How does a binder grip a surface where greasy side chains lie among charges of both signs? That was the problem posed by this site on the sulfurtransferase TusA from Rhodospirillales. Its helices and loops offered nonpolar surface to cover, but also acids and arginines, which are costly to take out of water without a partner.

The target sequence: MSEILLDARGLTCPLPVLKANRMLRGLAPGARLRVIATDRASVADFQAFCRETGHALIAFGEEGGTLSFVIRRRQETDAASHSRP

The starting binder, a nanobody of 117 residues: QLQLVESGGGLVQAGGSLRLSCTASGSALFMGWFRQGPGKEREFVAYIFVGVGRTYYADSVKGRFTISRDNAKNTLYLQMNSLKSEDTAVYYCAADYRSGGDYYEVWGKGTRVTVSS

Structure prediction before any mutation:
Amino acid sequence: MSEILLDARGLTCPLPVLKANRMLRGLAPGARLRVIATDRASVADFQAFCRETGHALIAFGEEGGTLSFVIRRRQETDAASHSRP
Amino acid sequence: QLQLVESGGGLVQAGGSLRLSCTASGSALFMGWFRQGPGKEREFVAYIFVGVGRTYYADSVKGRFTISRDNAKNTLYLQMNSLKSEDTAVYYCAADYRSGGDYYEVWGKGTRVTVSS
């Protein structure tokens, strides 16, 4: 199963996370989004984003100043999806 | 109903100040402001990551604009100081609201800011 790619290199926060959120909404539950970025503030942003949304941050890497995140779209089997806040 | 209602736009002299307000109901992940000047594409101005409280500013407004949120009133503010003619634009409030476990982008209709030189 291939990953979908978001190339967010050169974008400053919060743009990488905002674009990732938009793309994740269009993916099926369990699908994977890979984000590549260069703004180091993205690390904390994606950690908080996944915590707040329930998406899983399943991989993180850095090579040559380029950050890579793999995010798995939240599953519909989460019973909390029927709970109201 | 998920609704964003902007207010506070108007005509102001260069060097002046304005405060924009955006009233929103519901739970938001991100809230912020974009603007579109005459003949230009819509551009990012300022944003807040609500759950963390982290704020972001475009370089063109850093030091002059301040974004803030009153959680009790569900109201987002943009304090704009030292306004320049380049700040003339329609300012849009935007938010990523929670619905069905996902966050959806919602935009207001905009409020016009005109800075006279």

Numbering runs sequentially along each chain and follows no antibody scheme. At the start, the binder's first two recognition loops, CDR1 and CDR2, and nearby framework covered target P14, V17, L18 and the helix from D45 to E52. Its third loop, CDR3, reached toward target R25, R73 and R74.

A script chose the mutations, applying each set to the best sequence so far, the working design. Every verdict on binding, like every structure, came from prediction rather than measurement.

## Design 1: Y56E

Binder Y56, just past CDR2, lay against target C13, P14 and D45 and hydrogen-bonded to that aspartate. With Y56E, the binder ended up binding worse in the prediction. No reliable pose emerged, but glutamate plausibly gave up nonpolar contact while bringing a negative charge next to target D45.

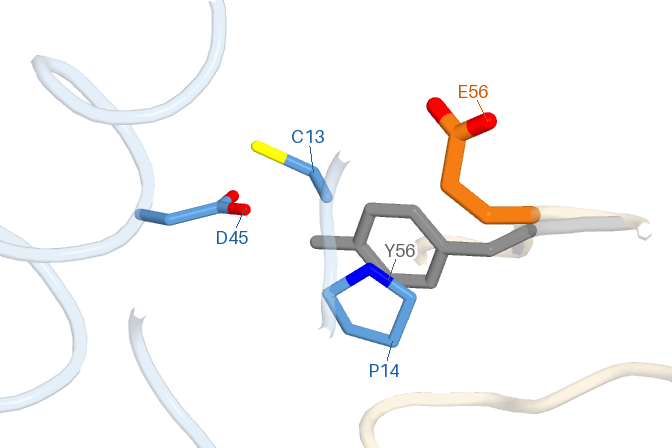
Y56E laid onto the earlier pose, with the old side chain gray, the new one orange, and target C13, P14 and D45 blue. Dashes in these pictures mark polar contacts in a single prediction; some don't hold up in repeat predictions, and the text doesn't count them.

## Design 2: Y56L

Y56L replaced the same tyrosine with a purely nonpolar side chain. This probably left the binder holding on about as tightly, by prediction, and tyrosine stayed. The pose shifted: leucine met target P14 and L15, while binder F49 took over from binder F44 on target P14. Fresh packing may have offset the lost hydrogen bond.

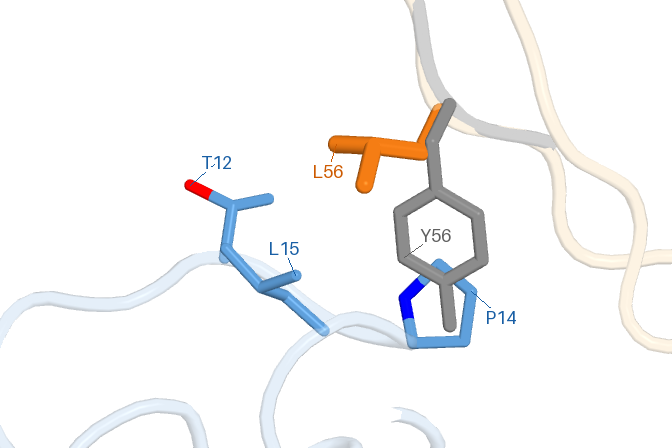
Y56L, with the old binder laid onto the new pose, beside target T12, P14 and L15.

## Design 3: Y104F

In CDR3, Y104F removed only the hydroxyl from a ring that rested on target R25. Under this mutation, the interface was predicted to become weaker. The variant could not be placed with confidence, and the earlier contacts did not explain why the hydroxyl mattered.

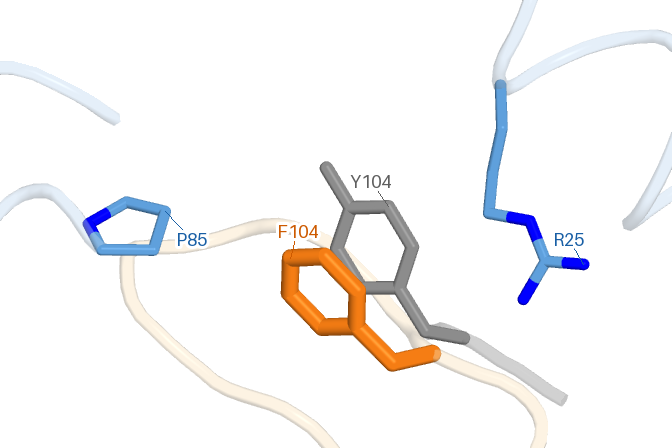
Y104F with target R25 and P85.

## Design 4: R98Y

R98Y changed a CDR3 arginine that had no consistent contact with the target. The calculation gave reason to expect weaker binding. With no dependable pose and no obvious contact to lose, the cause remained unclear.

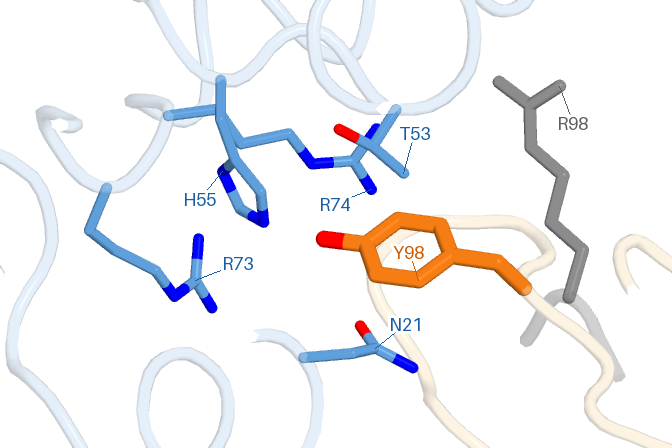
R98Y among target N21, T53, H55, R73 and R74.

## Design 5: D96E+Y103K

Both mutations fell in CDR3. Binder D96 hydrogen-bonded to target N21, while binder Y103 touched target T53 and made a backbone hydrogen bond to target R25. Against the working design, the variant lost heavily on predicted affinity. Its pose was unresolved. A longer acid might have spoiled the hydrogen bond, or lysine might have been repelled by the target's arginines; the effects could not be separated.

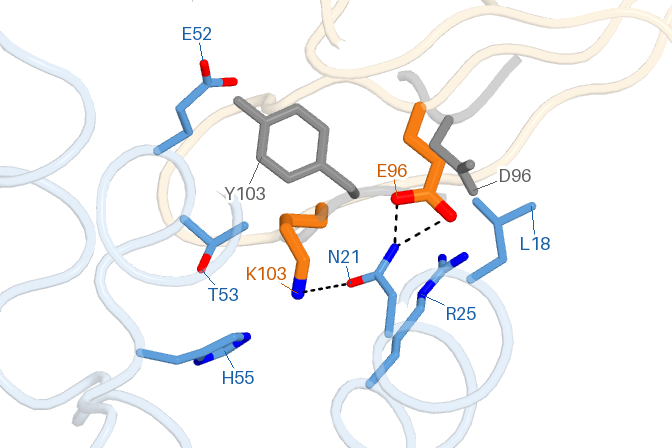
D96E+Y103K near target N21, R25, E52 and T53.

## Design 6: V52S

Binder V52, in CDR2, only grazed target A48. V52S rendered the binder far less potent at binding in the model, and no trustworthy pose remained. So faint a contact hardly explained the loss. Perhaps the branched valine helped hold the loop in shape.

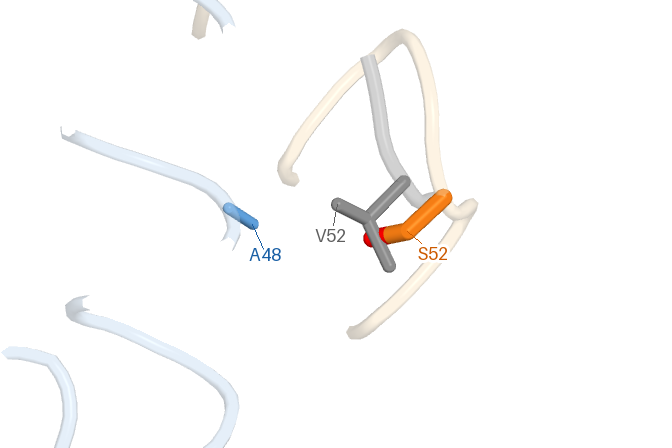
V52S beside target A48.

## Design 7: G101L

G101L added a side chain to a CDR3 glycine whose backbone hydrogen-bonded to target R74. The binder ended up with better predicted binding, and this became the working design.

Leucine lay against target E76, and binder D102 gained contact with target R25 but lost its salt bridge to target R74. The hydrogen bond from binder D96 to target N21 also went. Added packing may have outweighed these losses, since even charged residues offer nonpolar carbon along their stems.

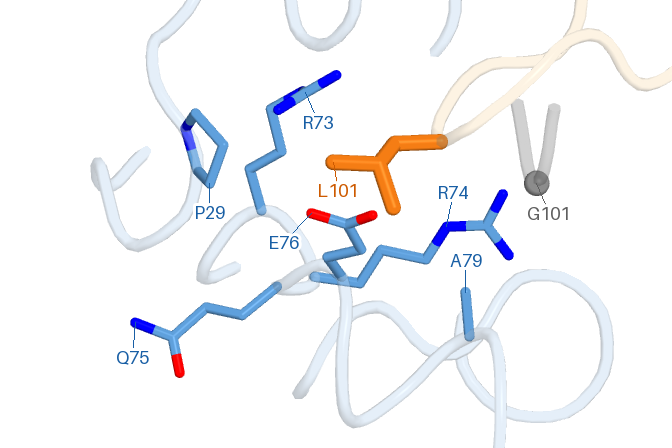
G101L with target P29, R73, R74, Q75 and E76.

## Design 8: L101R+D102W

This pair replaced the new leucine on target E76 and binder D102, which touched target R25 and formed a salt bridge with target R73. Probably, the prediction said, it left the binder attached far less tightly. No convincing pose was found. Adding a positive charge and removing a negative one likely suited this arginine-rich patch poorly, though tryptophan's bulk could also have contributed.

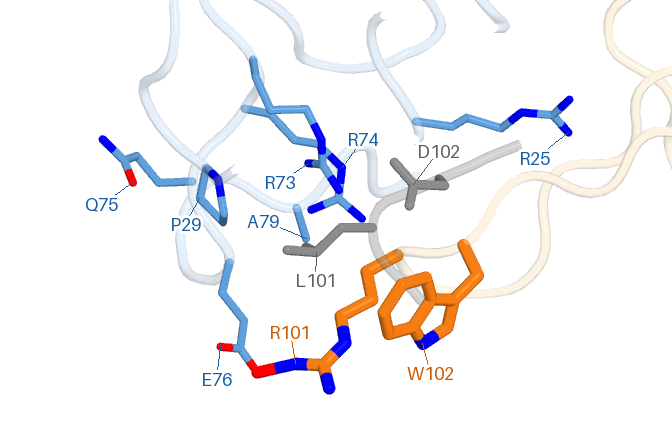
L101R+D102W near target R25, R73, R74 and E76.

## Design 9: F30V

In CDR1, binder F30 sat against target V17, L18 and F49. Under F30V, the modelled interface became much weaker. The variant's placement was uncertain, but valine was presumably too short to span the hydrophobic patch that the ring had covered.

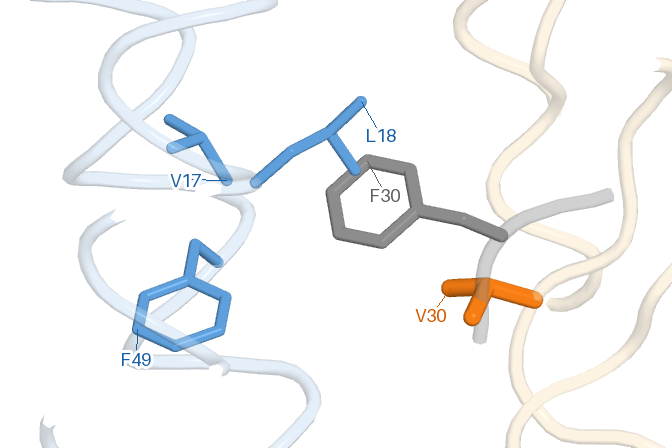
F30V with target V17, L18 and F49.

## Design 10: Y47W

Y47W enlarged a ring at the approach to CDR2 that contacted target P14 and L18. There was reason to expect neither stronger nor weaker binding, and tyrosine was retained. Tryptophan touched only target L18, and binder F30 moved from target V17 and L18 toward E52 and T53. The larger ring seemed to redistribute packing without net benefit.

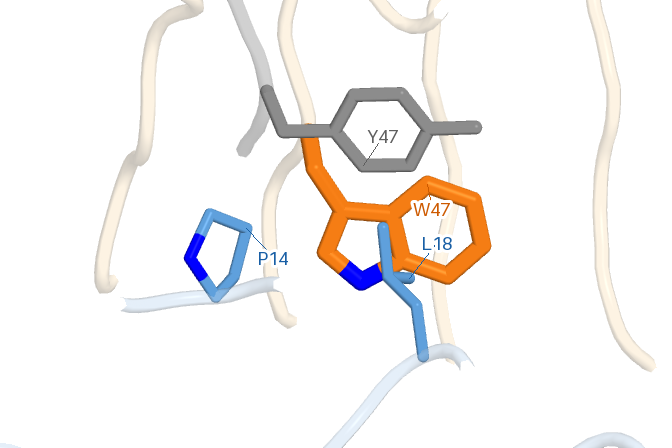
Y47W beside target P14 and L18.

## Design 11: R98I+L101G

Binder R98 now lay near the like charge of target R74. R98I removed the binder's charge there, while L101G took away the leucine resting on target E76. The variant lost to the working design by a wide margin in computed affinity, and gave no reliable pose. Undoing the helpful leucine likely cost something, but isoleucine's share was unknown.

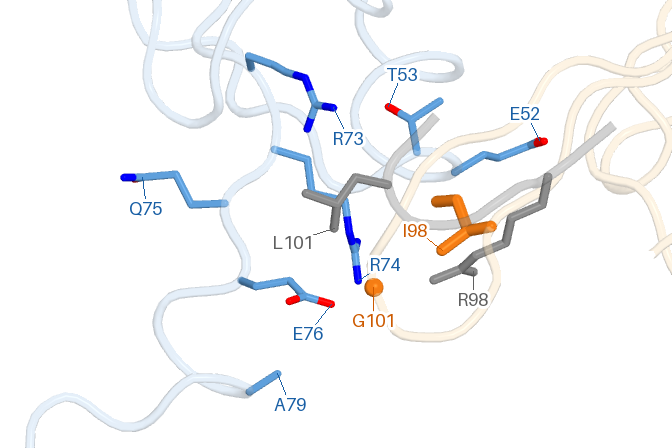
R98I+L101G near target T53, R73, R74 and E76.

## Design 12: R98N

R98N alone exchanged the arginine near target R74 for a short, neutral amide. It rendered the binder less potent at binding, as predicted, with its placement unsettled. Relieving charge repulsion was apparently not enough; arginine's reach or its influence on the loop may have been useful.

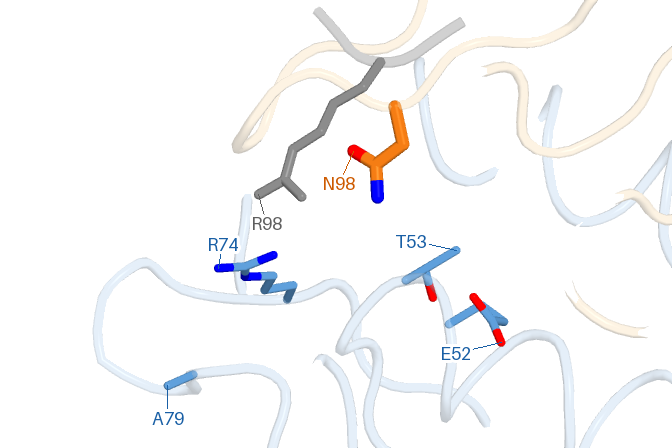
R98N with target E52, T53, R74 and A79.

## Design 13: L101Y+D102G

Here tyrosine replaced the leucine on target E76, and glycine replaced the aspartate that engaged target R25 and R73. As for predicted binding, the pair ended up worse. There was no firm pose to inspect. Loss of the salt bridge, a looser loop and an ill-fitting ring were all possible causes.

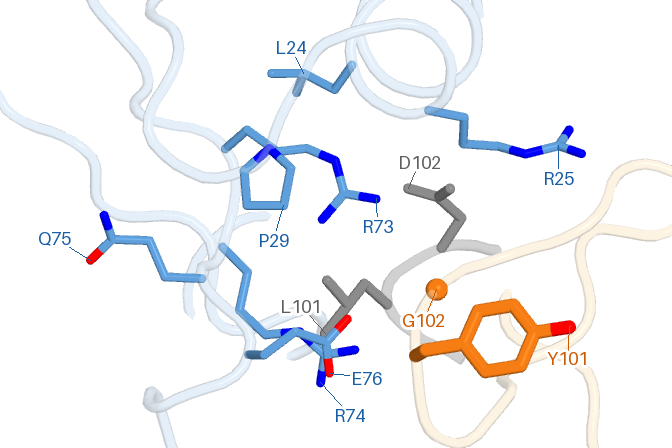
L101Y+D102G among target R25, P29, R73 and E76.

## Design 14: L29N

The working design still carried only G101L. L29N put an amide in place of a CDR1 leucine that lay against target F49 and T53. By prediction, this probably left the binder gripping far more tightly, and it was carried forward.

Asparagine settled against target E52 and hydrogen-bonded to its backbone. Binder F30 shifted from target V17 and L18 to E52 and T53, binder F49 picked up target V17, and binder D102 left target R25. A directional bond at the end of the helix may have anchored a better arrangement of the neighbouring rings.

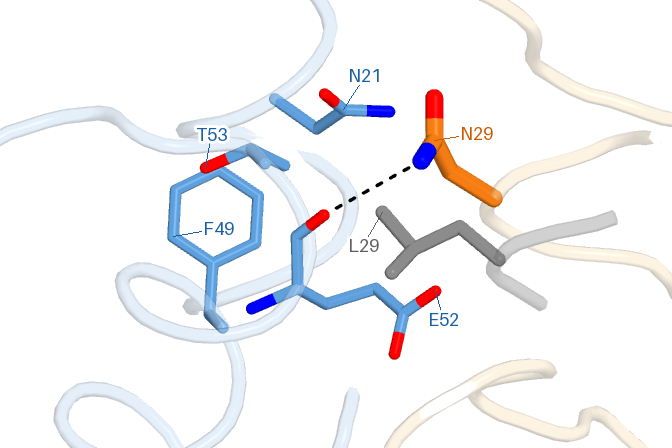
L29N with target N21, F49, E52 and T53.

## Design 15: N29I

N29I swapped the asparagine bonded to the backbone of target E52 for a branched hydrocarbon. Under this mutation, the computed interface became far weaker. Isoleucine touched target T53, and distant contacts disappeared, including binder R54 with target A48 and binder L101 with target P29. Its side chain could not hydrogen-bond, which plausibly loosened the wider fit.

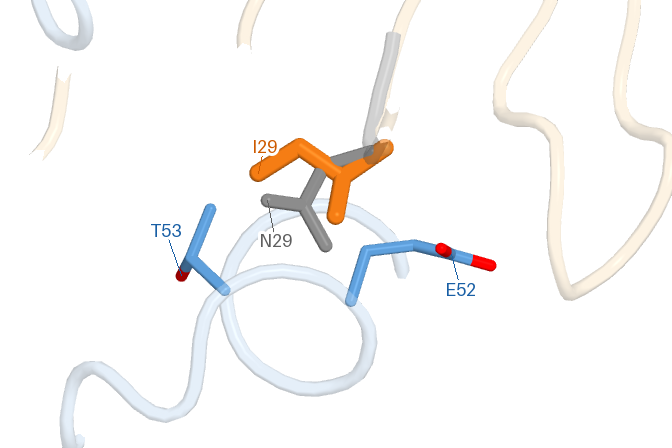
N29I beside target E52 and T53.

## Design 16: R98Q

In the working design, binder R98 now hydrogen-bonded to the backbone of target T53 while remaining close to target R74. There was reason to expect that R98Q made binding neither stronger nor weaker, so arginine stayed. Glutamine merely brushed target E52, T53 and R74. Losing both a hydrogen bond and a repulsion may have been an even trade.

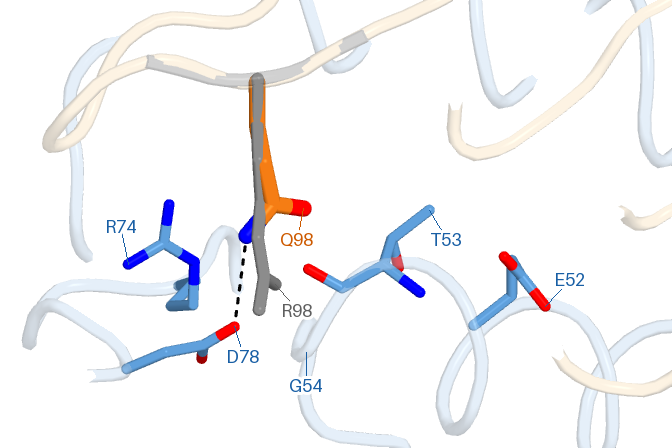
R98Q with target E52, T53, G54 and R74.

## Design 17: G51H+R98F

G51H added a ring to a CDR2 glycine whose backbone bonded to target E52, and R98F replaced the arginine beside target T53 and R74. Against the working design, this variant won on predicted affinity, and both mutations were kept.

Histidine preserved the backbone bond and added its own hydrogen bond and packing with target E52. Phenylalanine lay against target T53 and R74. Binder N29 gained a further hydrogen bond to target E52 and binder Y47 bonded to target N21, while binder Y103 let go of target T53 and H55. Better pairing of the glutamate, an uncharged ring beside the target's arginine, or both could have helped; neither mutation was tried alone.

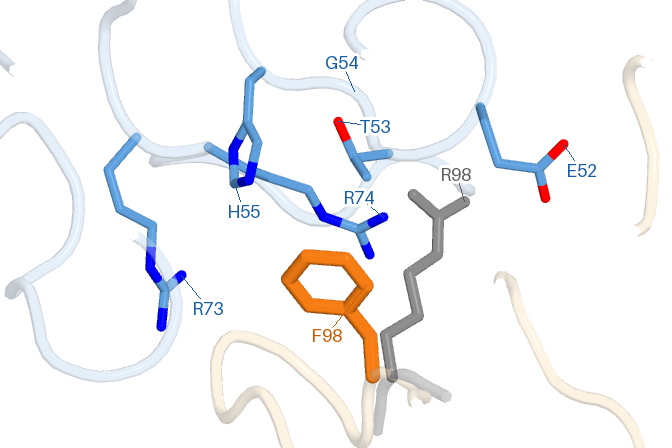
R98F among target E52, T53, H55, R73 and R74.

## Design 18: N29L

N29L restored the original leucine where asparagine now hydrogen-bonded to both backbone and side chain of target E52. It rendered the binder far less potent at binding in the prediction, so asparagine stayed. Leucine touched target E52 and T53, and binder V50 gained a backbone bond to target E52. Because leucine roughly shares asparagine's shape, the loss pointed to the amide's hydrogen bonds.

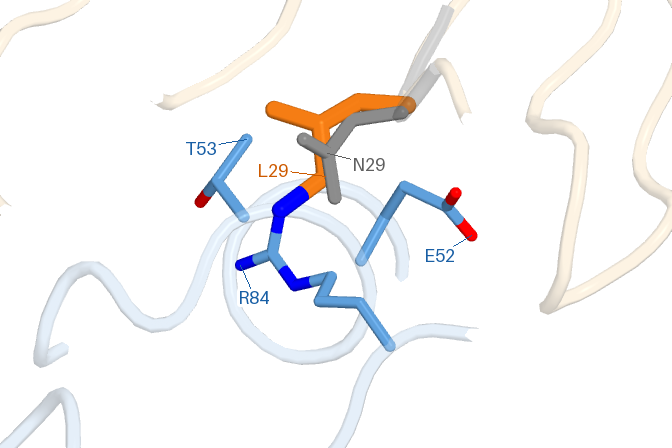
N29L with target E52, T53 and R84.

## What the target asked of a binder

The best design overall was L29N+G51H+R98F+G101L, predicted to bind far better than the start, with a confidently modelled interface.

Its sequence: QLQLVESGGGLVQAGGSLRLSCTASGSANFMGWFRQGPGKEREFVAYIFVHVGRTYYADSVKGRFTISRDNAKNTLYLQMNSLKSEDTAVYYCAADYFSGLDYYEVWGKGTRVTVSS

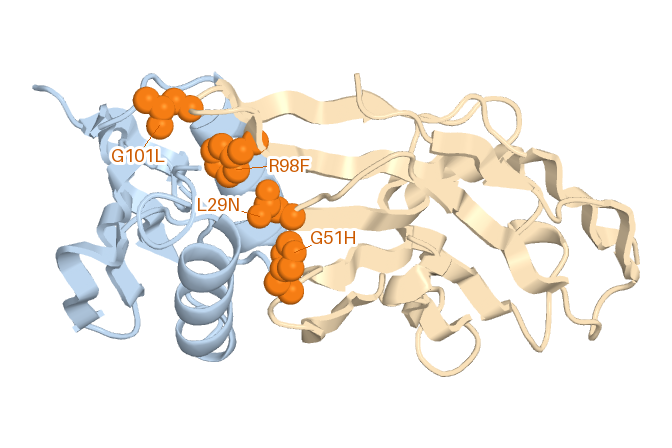
The whole final complex, with the target pale blue, the binder pale orange, and side chains that differ from the start as orange spheres.

The predictions favored polar partners for target E52, most clearly asparagine at binder position 29, where leucine and isoleucine did far worse. They also favored leucine over glycine at binder 101, against the target loop around E76. Histidine at binder 51 and phenylalanine at 98 were supported only as a pair, and since replacements at 98 were tried in different backgrounds, they yielded no general rule for aromatics.

Around these positions, the models favored broad packing: a large ring at binder 30 against target F49, with binder F44, Y47, F49 and Y56 covering the region of target P14, V17 and L18. Tryptophan at binder 47 and leucine at 56 were tolerated without gain. Complementary charges completed the interface, binder R54 pairing with target D45, and binder D96 and E105 with target R25.

The predictions argued against an acid at binder 56, valine at 30, serine at 52 and removal of the hydroxyl at 104. Less certainly, because the evidence came from paired mutations, they also argued against making CDR3 more positive where it faced the target's arginines.